Side-chain edits in a minibinder against a CdiI immunity protein

The target was a CdiI immunity protein domain-containing protein from Eubacteriales, possibly just one domain of it, with this sequence: MLESEMRDDFINFLRGNFHQDIESVEDAIEEILDEGERDYLIYVTEFITIFLNSDISDENKINIVSENTAIYYEDKSQYIVLIMNILNSIKKKLETL

The starting design was this 69-residue minibinder: SAEEAKRRAIRALEELEKAMLENGFDEELFEDVRSILERMIENGASEPGYLVLARYIERLARRTRKRGQ

All structures and outcomes described here were computed with a structural model, and however plausible, none was verified by measurement.

The first round changed binder Arg59 to Trp. This arginine, on the binder's third helix, formed a hydrogen bond with target Asn17 and a salt bridge with target Glu35. For the Trp59 variant, predicted affinity declined sharply. No reliable binding arrangement emerged, perhaps because the rigid indole ring was too bulky for the site. The starting design remained the incumbent, the best so far.

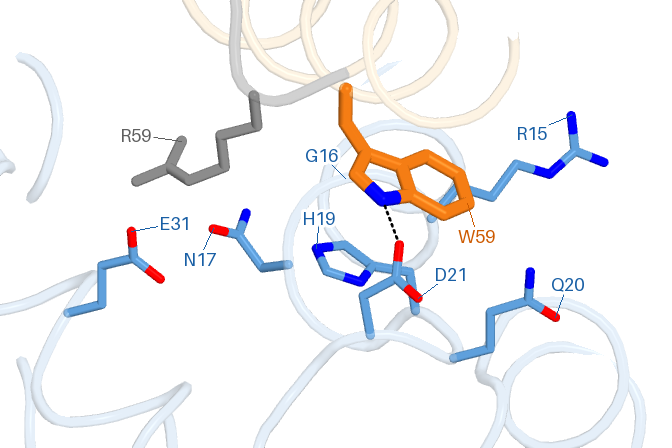
Binder Arg59 to Trp, with the old side chain in gray, the new one in orange, and target residues including Gly16, Asn17 and Glu31 in blue. Each close-up shows one of several predicted models, with close polar atoms joined by dashes; the text counts only contacts that most of the models share.

Round two took binder Arg67, which formed a salt bridge with target Asp21 from near the end of the same helix, to Lys. The edit was predicted to have an essentially neutral influence on binding and was not kept. The lysine only grazed Asp21, suggesting that the bridge had contributed little.

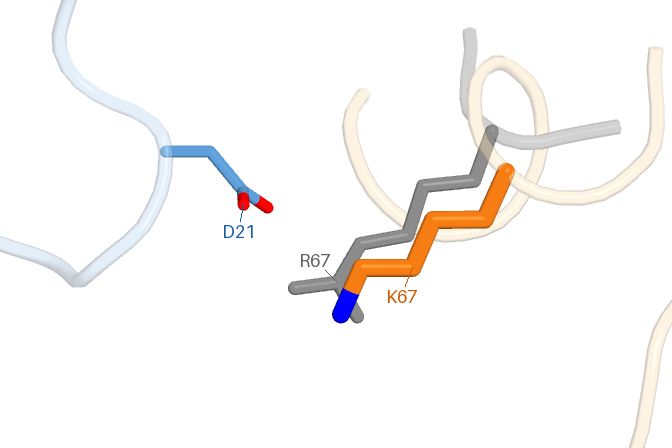
Binder Arg67 to Lys, beside target Asp21.

Round three changed binder Gly49 to Arg, early in the third helix, where the glycine had scarcely reached target Asp9 and Tyr43. Predicted affinity went up substantially, and this variant became the incumbent. The arginine lay against target Met1, Glu5, Asp9 and Tyr43 and formed salt bridges with both acids, while binder Arg55 gained a bridge to target Glu35. A long, positive side chain probably filled an empty space beside an acidic patch.

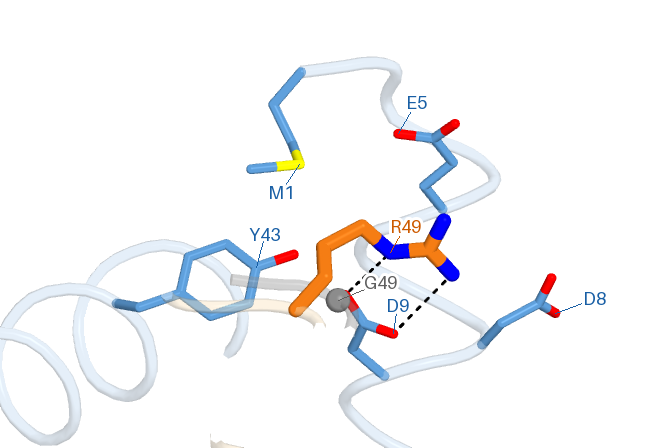
Binder Gly49 to Arg, with target Met1, Glu5, Asp9 and Tyr43.

Round four changed that Arg49, with its bridges to target Glu5 and Asp9, to Asn. Computed affinity declined steeply, and the arginine stayed. The variant could not be placed on the target with confidence; asparagine, short and uncharged, presumably could not span the two acids.

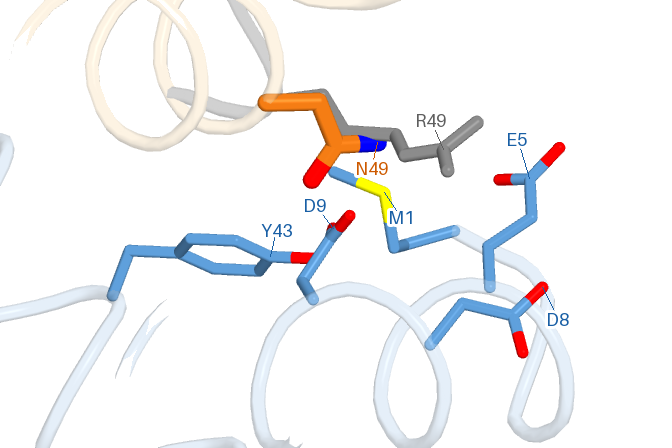
Binder Arg49 to Asn, laid onto the earlier design's pose, with target Glu5, Asp9 and Tyr43.

In round five the edit was binder Tyr56 to Ile, midway along the third helix, where the ring rested on target Asn12, Arg15 and Gly16. In the model, this strongly disfavored binding, so Tyr56 was retained. There was no dependable complex to inspect. Glycine leaves a helix surface open to a flat ring, and a shorter, branched isoleucine may have failed to cover it.

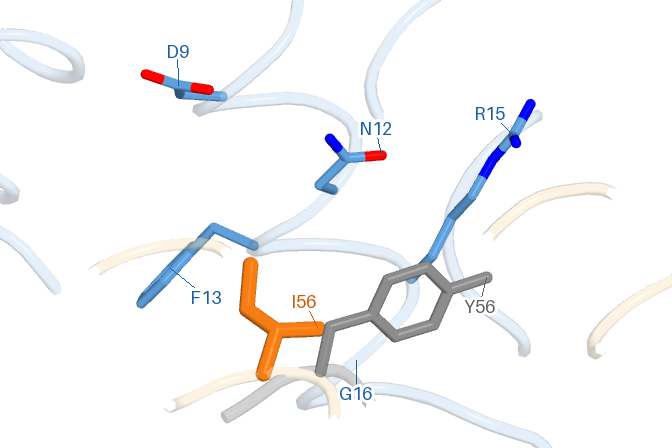
Binder Tyr56 to Ile, with target Asn12, Arg15 and Gly16.

Round six moved one turn back and changed binder Val52 to Trp. The valine sat among target Asp9, Phe13, Tyr40 and Tyr43. Predicted affinity went down a long way, and the edit was dropped. Tryptophan reached target Phe47 but lost Phe13, and the whole binder shifted, making new contacts elsewhere while its Pro48 left target Tyr43. The likely explanation was a pocket too small for the ring.

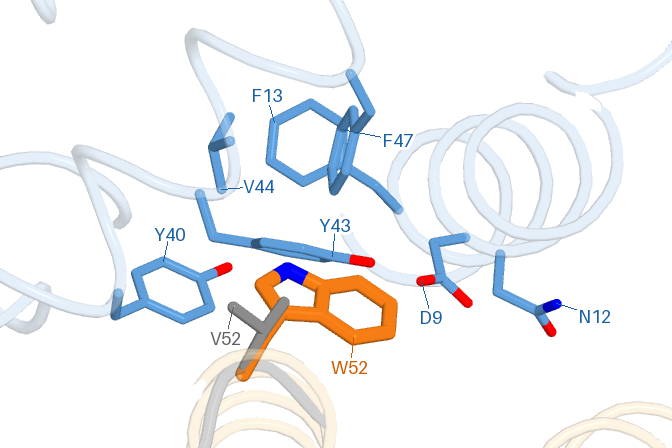
Binder Val52 to Trp, with the old binder laid onto the new pose, among target Phe13, Tyr40, Tyr43 and Phe47.

Round seven changed the neighboring binder Leu51, which leaned on target Tyr40, to Tyr. For this variant, modelled affinity held roughly steady, and the incumbent stood. The new ring hardly met Tyr40, so that contact was probably peripheral.

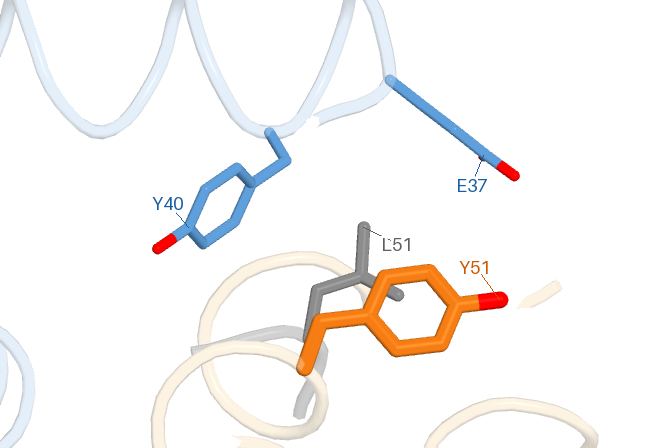
Binder Leu51 to Tyr, with target Glu37 and Tyr40.

Round eight changed binder Arg59 to Ser. In the incumbent, the arginine touched target Glu31 as well as bonding to Asn17 and Glu35. The edit was predicted to favor binding strongly, and Ser59 joined Arg49 in a new incumbent. Serine settled against target Gly16 and hydrogen-bonded to its backbone. Binder Val52 gained packing with target Asn12, and binder Arg63 with target Asp21, although the salt bridges from binder positions 59 and 62 disappeared, as did the contact of Arg49 with target Met1. A small side chain may have let the helix seat more snugly, outweighing those losses, which would also fit the result with tryptophan here.

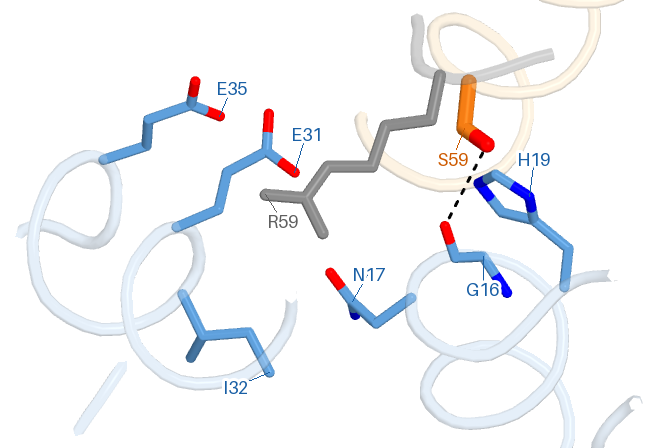
Binder Arg59 to Ser, with target Gly16, Asn17, His19 and Glu35.

In round nine, binder Arg49 went to Lys. The arginine still bridged target Glu5 and Asp9 and lay against Tyr43. Predicted affinity went down sharply, leaving the incumbent in place. Lysine kept Asp9 and Tyr43 but lost Glu5, and binder Arg55 lost its packing and backbone hydrogen bond with target Glu35. Positive charge alone seemed insufficient; arginine's broad guanidinium group was probably what allowed it to engage both acids.

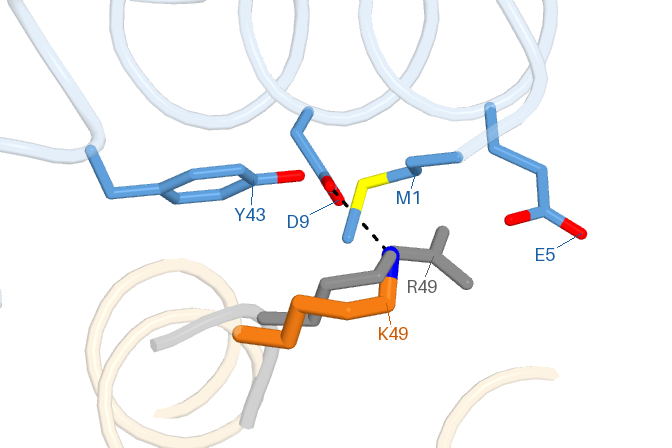
Binder Arg49 to Lys, with target Glu5, Asp9 and Tyr43.

Round ten changed binder Arg49 to Tyr, facing the same two target acids and Tyr43. For the Tyr49 variant, expected affinity declined greatly, and it was set aside. The model found no convincing placement, plausibly because a stiff, neutral ring could replace neither salt bridge.

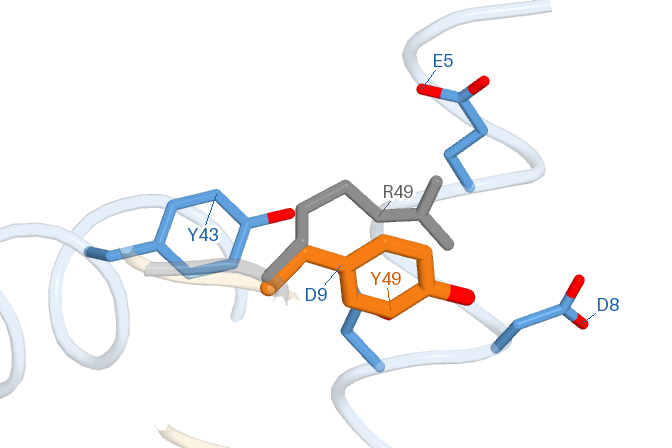
Binder Arg49 to Tyr, laid onto the earlier design's pose, with target Glu5, Asp9 and Tyr43.

Round eleven changed binder Pro48, which touched target Tyr43 from the start of the third helix, to Trp. Its computed influence on binding was about neutral, and proline stayed. The tryptophan spread over target Glu37, Asp39, Tyr40 and Tyr43, but binder Arg49 lost its own contact with Tyr43. The gain and the loss may have cancelled.

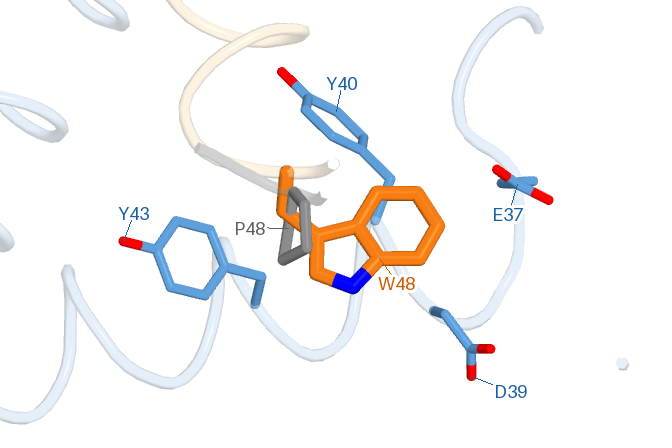
Binder Pro48 to Trp, with target Glu37, Asp39, Tyr40 and Tyr43.

Round twelve took binder Val52 to Phe. At this point the valine contacted target Asp9, Asn12, Phe13, Tyr40 and Tyr43. Predicted affinity went down steeply, and the incumbent was unchanged. The bound arrangement was uncertain, but as with tryptophan, an aromatic ring probably overfilled the pocket.

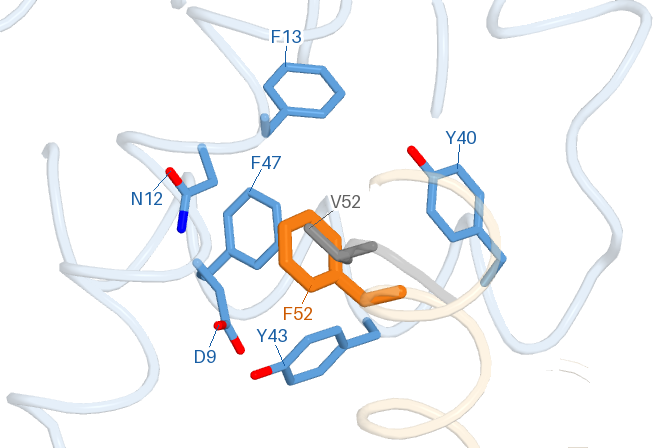
Binder Val52 to Phe, among target Phe13, Tyr40, Tyr43 and Phe47.

Round thirteen moved to the binder's second helix and changed Ile36, which only brushed target Asn12, to Gln. For this variant, predicted affinity improved, and Gln36 was carried forward with Arg49 and Ser59. The glutamine formed a hydrogen bond with Asn12, probably helping by giving that amide a polar partner, which isoleucine's hydrocarbon side chain could not be.

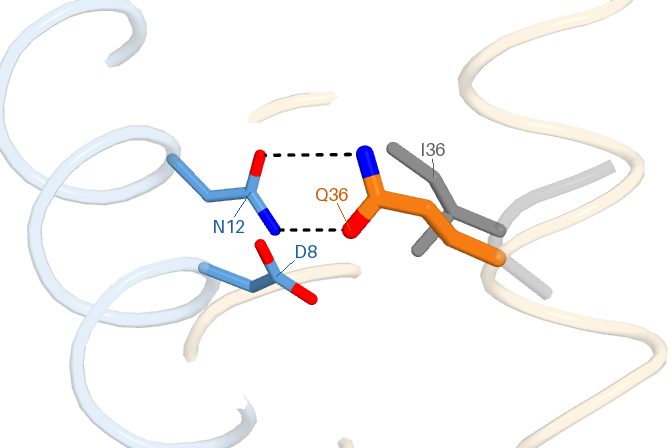
Binder Ile36 to Gln, with target Asp8 and Asn12.

Round fourteen changed binder Val52, now nestled against target Asp9, Asn12, Phe13 and Tyr40, to Met. The edit was predicted to disfavor binding heavily and was discarded. Methionine added target Tyr43 and Phe47 while giving up Asn12. Those contacts alone did not explain so large a drop, though even a flexible side chain may have been too long here.

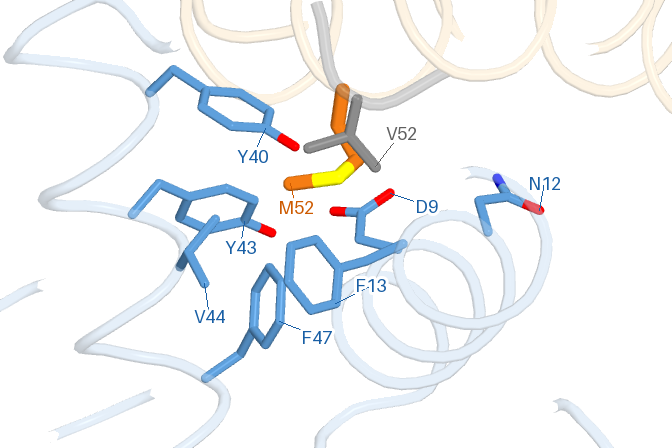
Binder Val52 to Met, among target Asn12, Phe13, Tyr40, Tyr43 and Phe47.

In round fifteen the edit was binder Leu53 to Tyr, at a third-helix position with only glancing contact to target Asn12. Predicted affinity went down substantially, so leucine stayed. The tyrosine did rest against Asn12, and the contacts offered no clear reason for the loss.

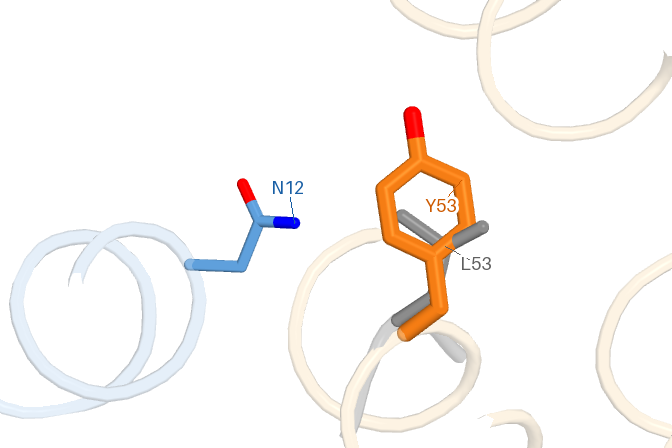
Binder Leu53 to Tyr, beside target Asn12.

Round sixteen changed binder Arg49, still paired with target Glu5 and Asp9 and lying on Tyr43, to Met. For the Met49 variant, modelled affinity declined, and the edit was not kept. Methionine held on to Tyr43 but engaged neither acid, the likely source of the loss. The contacts did not explain why this setback was milder than the one with lysine, which had kept a bridge, although the two faced different incumbents.

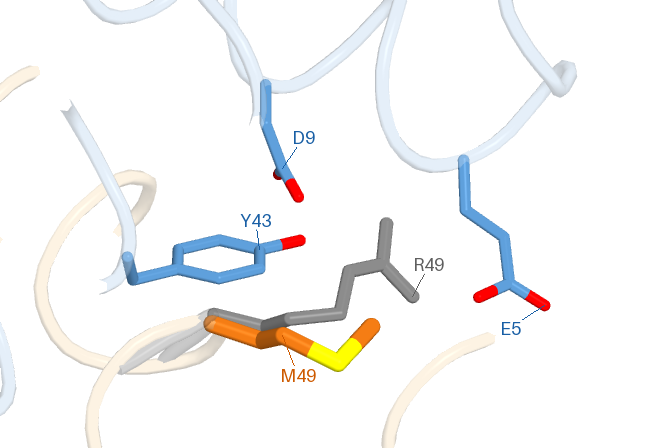
Binder Arg49 to Met, with target Glu5, Asp9 and Tyr43.

The best design overall was therefore the incumbent from round thirteen, carrying Gly49 to Arg, Arg59 to Ser and Ile36 to Gln. It was predicted to bind far better than the start, with a confidently modelled interface, and this was its sequence: SAEEAKRRAIRALEELEKAMLENGFDEELFEDVRSQLERMIENGASEPRYLVLARYIESLARRTRKRGQ

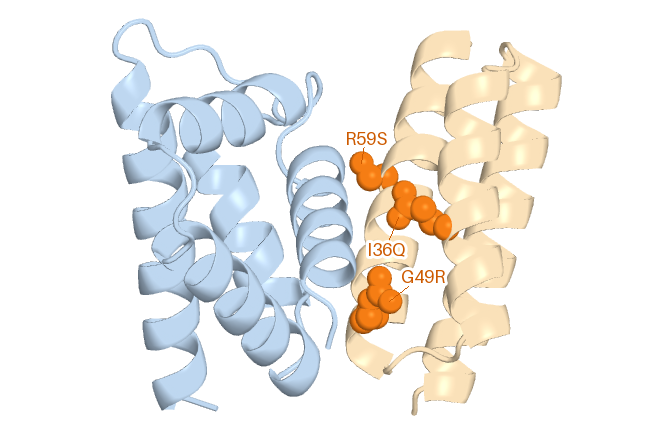
The whole final complex, with the target in pale blue, the binder in pale orange, and the edited side chains Gln36, Arg49 and Ser59 as orange spheres.

So what did this target want from a binder? The predictions favored an interface carried mainly by the binder's third helix. At position 49 they favored arginine, which paired with both target Glu5 and Asp9 while resting on Tyr43. At 52 they favored compact valine in the pocket by target Phe13 and Tyr40, at 56 a tyrosine ring over target Asn12, Arg15 and Gly16, and at 59 a small, polar serine that could bond to the target's backbone at Gly16. From the second helix, glutamine at 36 added a hydrogen bond to target Asn12. Binder positions 48, 51 and 67 each tolerated the one replacement tried, without benefit.

The predictions argued against larger side chains at binder position 52, bulky ones at 59, tyrosine at 53, isoleucine at 56, and every substitute tried for Arg49, even lysine. Touching more of the target did not reliably raise predicted affinity, and the favored side chains were those whose size and chemistry appeared to match the patch they faced.